Substitutions in an antibody Fv against arginyl-tRNA synthetase

The target, from Flavobacteriales arginyl-tRNA synthetase: MPIYNISYRDKEQDKLINLELGRPYSILDKIKIGGVGSRRMVLEGFSSEVKSLKSKVSGLQYGSIEIRPKGIILHINRGLDVFAWTIPFYHLSIFNGNSLKIHGGADYVQFAKEKSWEENRGFFERLLRLKSKFHEELIS

The starting heavy (HC) and light (LC) chains, each numbered sequentially: VH: EVQLQQSGADLVKPGASVKLSCTASGFTFTKSFIHWVKQRPEQGLEWIGRIFVPKNNTKYDPKFQGKATITTDTSSNTAYLQLSSLTSEDTAVYYCASYSRSTDVGLLYWGQGTSVTVSS VL: DIQMTQSPASLSASVGETVTITCRASGNELGLVAWYQQKQGKSPQLLVYSFSKLVDGVPSRFSGSGSGTQYSLKINSLQPEDFGSYYCQHQLNGFITFGGGTKLEIK

Modelled complex:
């Protein structure tokens, strides 16, 4: 599951992301779904294999989620850089325990629990619905 | 308007097999899921499994792996549940159920249920 | 492999009372939650899907809530037609698990 630096536009990166996760939803589909982007959330933690994405400077670090037809893009801000972690639905797991964890396989990021879930309740409901529909219709 | 019509009650002997049917009308069967749910007398609901009709793709609860087989006949808009090696634990009402497009993954449509009684 | 522990198993209440039925998931991986009503001798009927969305025609006195491991169905101002059995349902990765059920009886 690649992590791209998307701080500047790159046509080859866009093609790779589109091949892996599908093209961005059309405006009509976004309206039918009720939106495909989360509000920004505060990052609290990273698993060891993605720890390089953690900001070295003090202060809050933010991320957000974009839904694609075959998975998600985790957008992670680190200073002036923006990273995109692409996670297909069959590798995606979401845990809402002591923190809100977003897994791509064995690796994960943690978001602040209370604000992340409360501000994005509708978004996570839509994401879970689309993920379930993907698994039930196409692949187990 | 939408209906899932199930086959009538069955009385069967231990060790036998039974094949229950669920015929759909009022929605597009060939684009749908059909789920099967078991309910023993005075007990709760147990999910058996489902079939995604377009792909003929089945998924079962592990408890029913090897016990239950879900199939379809698209020419008659009918799903089937076959139960093998019947025991008294298989005495139950069996429901078929399906999603609607508007409720996504909620089982909105239910058959009337088929009672299966396994007795010696 | 999520188990759903539903409580209470039985509940007596009067018309006009407010009741809450709970389901606890054995793990904190988020799945979709639905709630069903079943009248004696009848098929289950979907009330709530995707945690809190009401099926068209279900009275607004029903509400679903919760996340993570804890989910609730609340019924405000019980009516005579609300008595029966209630089941939660968790769905994750194409697998469905029902709670054990709650029998709601008139006091």

All structures and binding effects here are computed predictions, not measurements.

1. Does HC Y99F with LC E29P improve predicted binding, or is it a liability? Result: A severe liability, with no reliable pose. HC Y99 in CDR-H3 has no steady target contact, while LC E29 in CDR-L1 rests against target F95. Proline may distort this loop beside the target's strand, though the lost tyrosine hydroxyl could also matter.

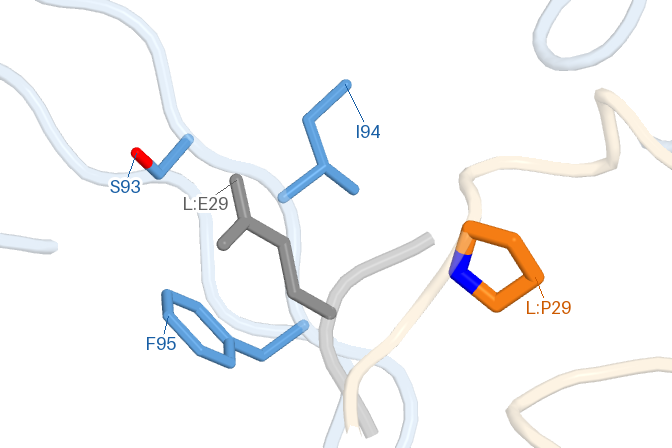
LC E29P overlaid on the earlier pose near target S93, I94 and F95, with old side chains gray, new orange and target residues blue. Here and below, any dashes link polar atoms that lie close in one sampled model; the discussion ignores those that don't recur across predictions.

2. Suppose we swap in HC K55H and LC L30H. Would that be a predicted upgrade? Result: No, a steep downgrade, and the pose becomes uncertain. HC K55 in CDR-H2 only grazes target E137. LC L30 hydrogen-bonds backbone to backbone with target I94 and nestles among I94, N96, W117 and L128. Polar histidine probably suits that largely hydrophobic patch poorly.

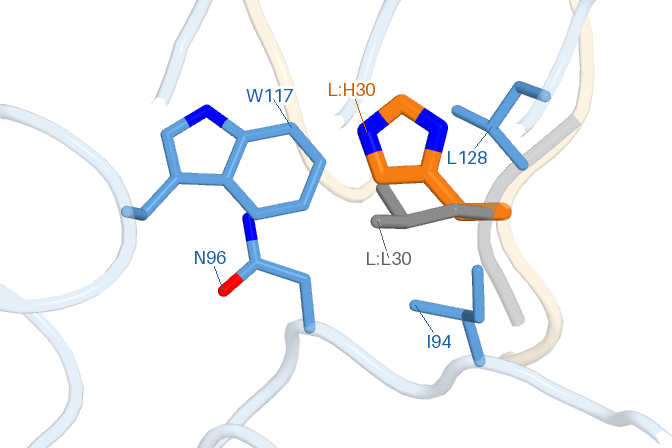
LC L30H with target I94, N96, W117 and L128.

3. How do HC F33K and LC E29L affect predicted affinity? Result: It falls sharply, leaving no trustworthy pose. HC F33 in CDR-H1 originally lies against target E136, and LC E29 against target F95. Lysine beside an acid and leucine beside a ring sound sensible, but the old contacts cannot tell us why the pair fails.

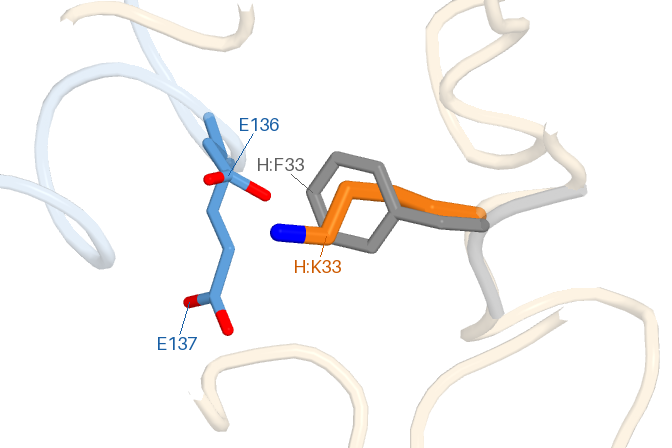
HC F33K overlaid on the earlier pose near target E136 and E137.

4. Is the LC S50F, LC S52L variant predicted to bind better or worse than the working design? Result: Worse. These CDR-L2 serines have little contact, but LC F50 reaches target E125 and R129, and LC L52 reaches R121. Meanwhile HC D104 stops packing against target R129, and LC S67 leaves target W117. Hydrophobic bulk against this charged helix may displace better contacts.

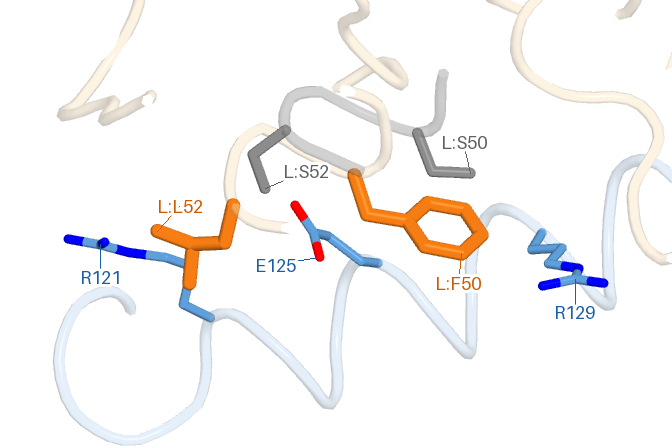
LC S50F and S52L with target R121, E125 and R129.

5. Do HC F52L and LC L30F help predicted binding or harm it? Result: They harm it badly, and no dependable pose emerges. HC F52 in CDR-H2 gives up the ring that leans on target E137. LC position 30 again receives a ring, this time a hydrophobic one, so its site may require leucine's shape too. Neither substitution is tested alone.

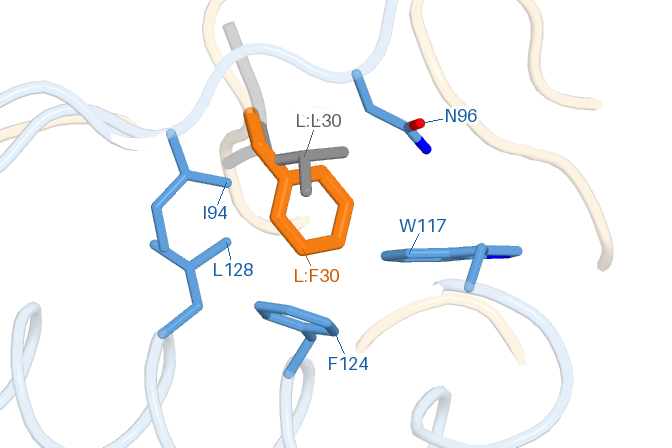
LC L30F with target I94, N96, W117, F124 and L128.

6. Suppose we try HC F33Y and LC N93F. Is an upgrade expected? Result: No, a downgrade. HC Y33 keeps the contact with target E136. In CDR-L3, LC N93 trades its hydrogen bond to target K131 for phenylalanine packing against K131 and H135. The exchange may be unfavorable, although the added HC hydroxyl could share the blame.

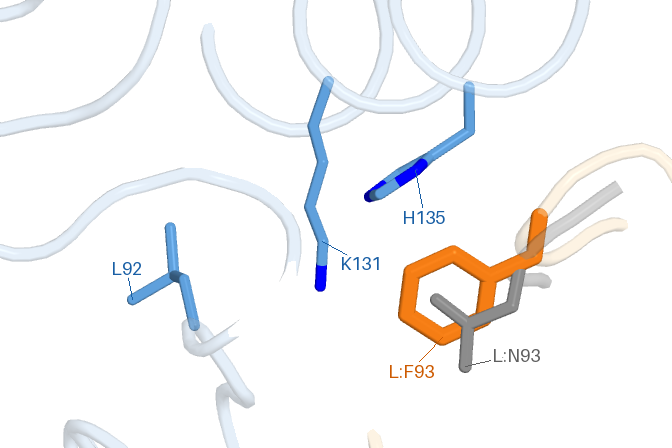
LC N93F with target L92, K131 and H135.

7. What do HC F52N and HC V105F do to predicted affinity? Result: It increases, and this becomes the working design. HC N52 gives up packing against target E137 and only brushes E136. In CDR-H3, where valine had no steady contact, HC F105 lies against target S132, K133 and E136. LC Q91 gains a hydrogen bond to target S132, although LC K53 approaches the like-charged target R129. The ring's coverage of the helix plausibly drives the gain, but it is not isolated.

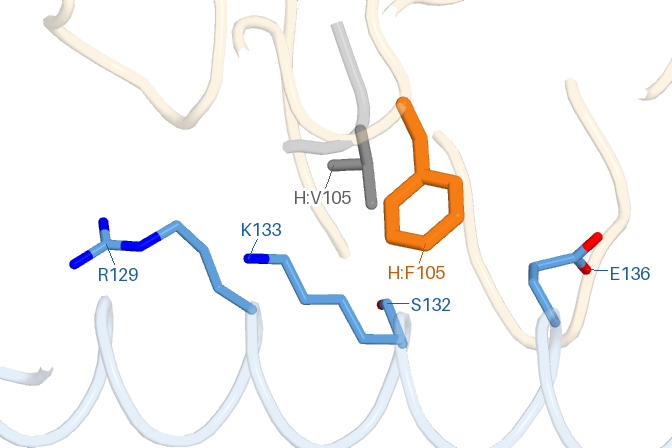
HC V105F with target R129, S132, K133 and E136.

8. Would HC F105L with LC F51Y bind better or worse in the model? Result: Neither; about the same. HC L105 keeps target S132 and E136 but loses K133. In CDR-L2, LC Y51 keeps target E125 but loses L128. LC L32 gains packing on target S132 as LC Q91 loses its bond there. Position 105 apparently accepts a large hydrophobic side chain without a ring.

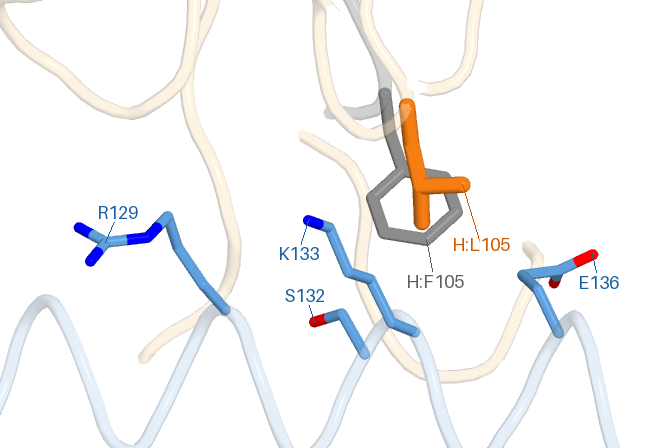
HC F105L with target R129, S132, K133 and E136.

9. Is HC D104W with LC L92Y a predicted improvement or a liability? Result: A liability. In CDR-H3, tryptophan packs against target R129 and K133 but sacrifices aspartate's salt bridge to K133, and HC F105 loses K133 too. LC position 92 in CDR-L3 merely shifts from grazing target K131 to grazing S93. A new hydrogen bond from HC Y99 to target E136 evidently does not compensate.

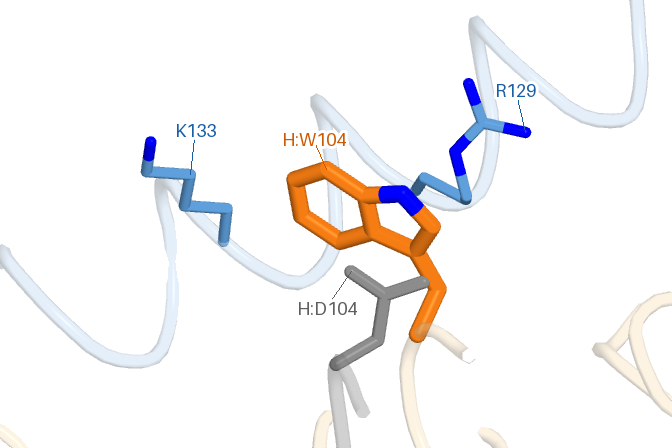
HC D104W with target R129 and K133.

10. Suppose HC D104W comes with LC N93R instead. Would we predict an upgrade? Result: No, more of a wash. Tryptophan again replaces the salt bridge with packing, and HC F105 again loses target K133. LC R93 forfeits the hydrogen bond to target K131 and only skims S93 and E136. Neither bond seems essential, so the previous decline may owe more to LC L92Y, unless arginine compensates here.

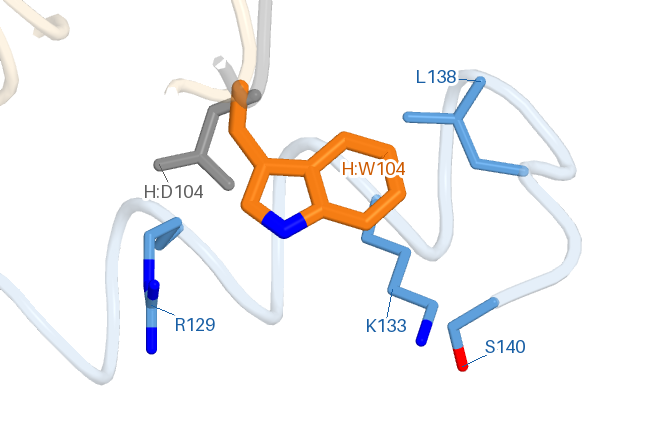
HC D104W with target R129, K133, L138 and S140.

11. How does predicted affinity respond to LC E29N and LC L32Q? Result: It drops steeply, and no convincing pose remains. In the working design, LC E29 hydrogen-bonds to target S93 and rests on F95, while LC L32 lies against target L128 and R129. Shorter asparagine may not reach, and glutamine puts a polar amide on a hydrophobic contact. Either could unsettle CDR-L1.

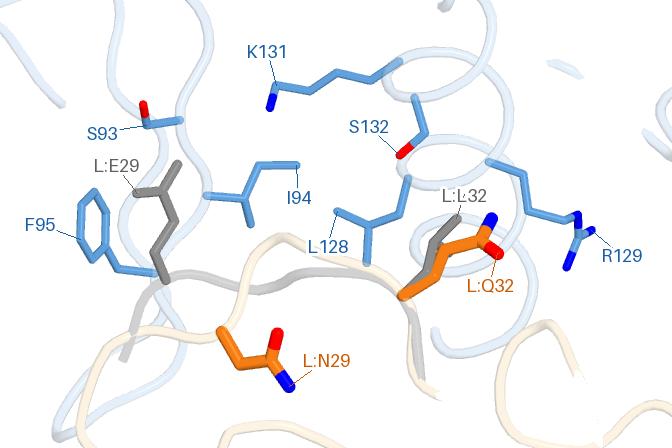
LC L32Q and E29N overlaid on the earlier pose near target S93, F95, L128 and R129.

12. Should we expect better or worse binding from HC F33L with LC G94D? Result: About the same. HC L33 still packs against target E136, so a ring seems optional. In CDR-L3, LC D94 brings a like charge near that glutamate, which glycine scarcely touched. The HC R50 salt bridge to target E136 disappears, as do the LC E29 and Q91 hydrogen bonds. HC F105 gains target R129, perhaps offsetting these losses.

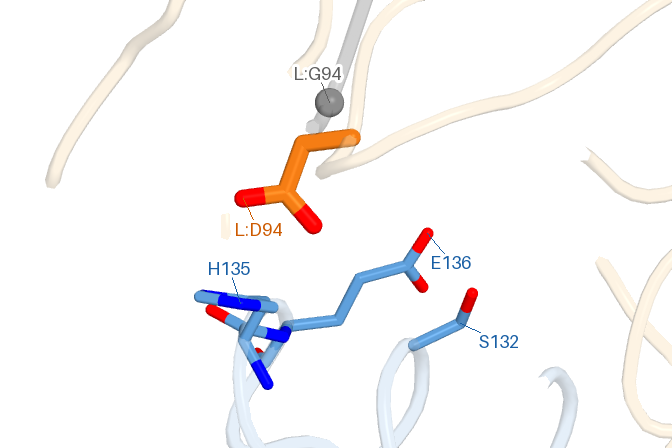
LC G94D with target S132, H135 and E136.

13. Do LC F51A and LC G94A improve predicted binding or weaken it? Result: They weaken it. LC position 94 still only grazes target E136, but alanine at 51 loses phenylalanine's packing against target E125 and L128. Since tyrosine was tolerated there, the missing bulk is the likelier cause.

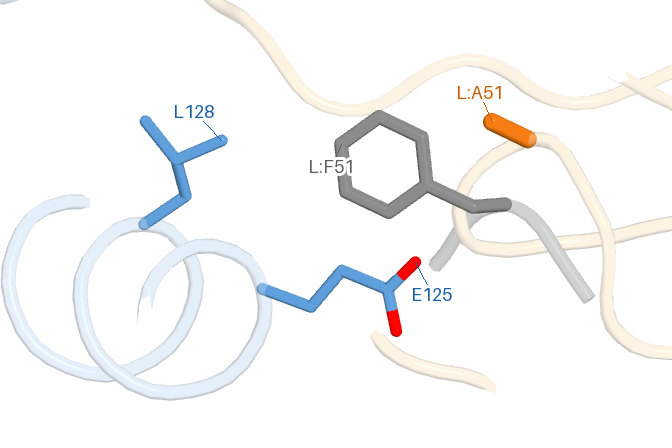
LC F51A with target E125 and L128.

14. Suppose we introduce HC K55W and HC D104N. Is that an upgrade in the model? Result: No, it is roughly even. HC position 55 exchanges a hydrogen bond to the target L138 backbone for packing on I139. HC N104 loses the target K133 salt bridge, keeps R129 and hydrogen-bonds to E125. LC K53 turns from target R129 to a salt bridge with E125, but CDR-L1 loses contacts with target S93 and N96. Gains and losses appear to cancel.

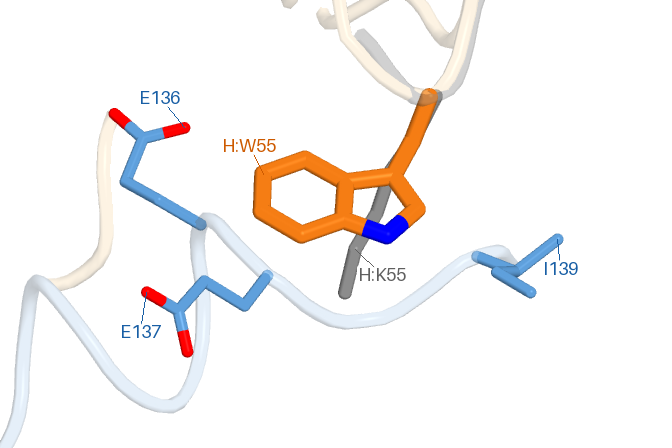
HC K55W with target E136, E137 and I139, the old binder overlaid on the new pose.

15. What is the predicted effect of HC K55W with LC L32T? Result: Affinity decreases greatly, with no credible pose. The same tryptophan was just tolerated, so suspicion falls on LC L32T. Short, polar threonine probably cannot replace leucine against target L128 and R129, echoing the design with glutamine there.

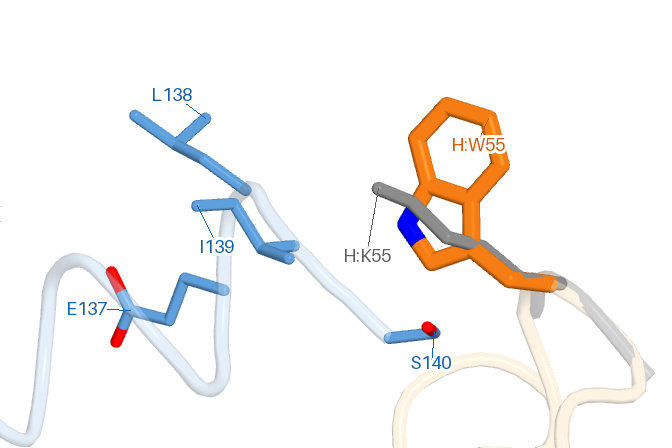
HC K55W overlaid on the earlier pose near target E137, L138, I139 and S140.

16. Would HC V53I with LC V33Y be predicted to bind better or worse? Result: Better, and it becomes the working design. Neither position, in CDR-H2 and CDR-L1 respectively, steadily touches the target before or after. Yet HC K55 gains a salt bridge to target E137, and HC Y99 and F105 pack against target L138, while LC S67 leaves target W117. The larger side chains may reposition the loops indirectly; their shares are unknown.

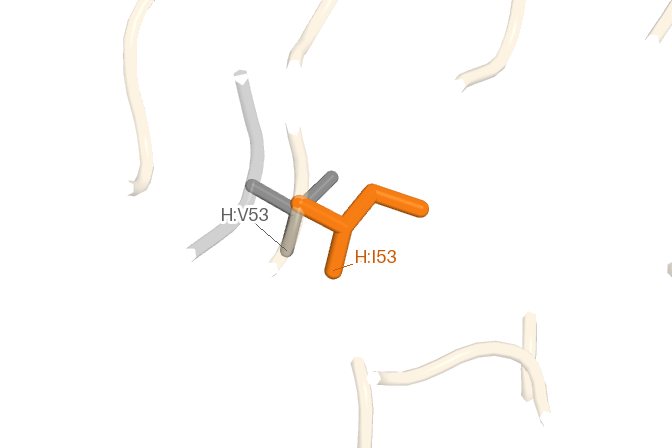
HC V53I, with no target residue close enough to draw.

17. Are HC R101E and LC K53N a predicted benefit or a liability? Result: Neither; they are neutral. HC R101 in CDR-H3 skims target K133, I139 and S140, and glutamate skims only K133. Asparagine in CDR-L2 removes the like charge near target R129, but the newly gained target E137 and L138 contacts vanish, possibly cancelling any relief.

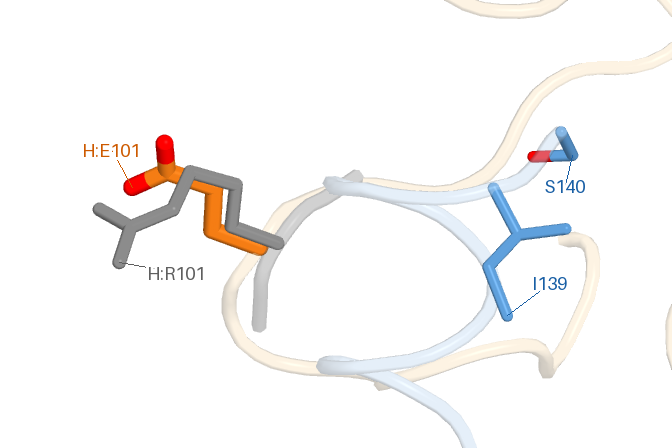
HC R101E with target I139 and S140.

The best is design 16, carrying HC F52N, V53I and V105F with LC V33Y. Its predicted binding is far better than the start's, with moderate confidence in the interface.

Its sequence: VH: EVQLQQSGADLVKPGASVKLSCTASGFTFTKSFIHWVKQRPEQGLEWIGRINIPKNNTKYDPKFQGKATITTDTSSNTAYLQLSSLTSEDTAVYYCASYSRSTDFGLLYWGQGTSVTVSS VL: DIQMTQSPASLSASVGETVTITCRASGNELGLYAWYQQKQGKSPQLLVYSFSKLVDGVPSRFSGSGSGTQYSLKINSLQPEDFGSYYCQHQLNGFITFGGGTKLEIK

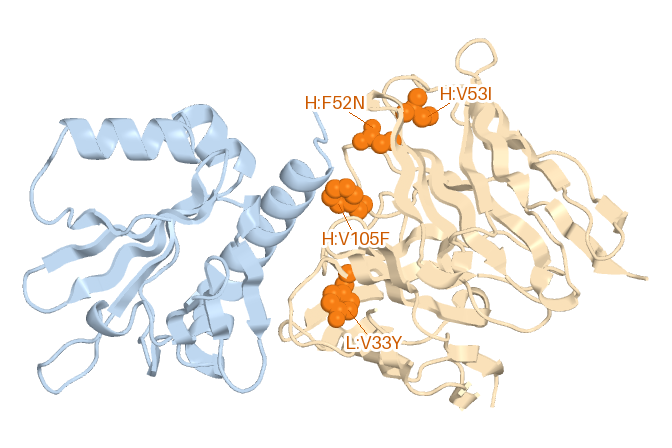
The final complex, target pale blue and binder pale orange, with side chains that differ from the start as orange spheres.

What does this target want? The predictions favor an intact CDR-L1, with LC N28 and L30 bonding to the backbone of the target's strand and LC E29 against target S93 and F95. They favor leucines at LC 30 and 32 and an aromatic at LC 51, together covering the region around target L128. On the HC, they favor a large hydrophobic residue at 105 against target S132, K133 and E136, with HC F33, Y99 and F105 meeting target L138. Basic HC R50, K55 and K59 complement target E136 and E137, while the HC D104 salt bridge appears replaceable.

Since substitutions came in pairs, the cautions are inferences: avoid replacing LC E29, rings at LC 30, polar residues at LC 32, shrinking LC 51, and hydrophobic bulk at LC 50 and 52 together.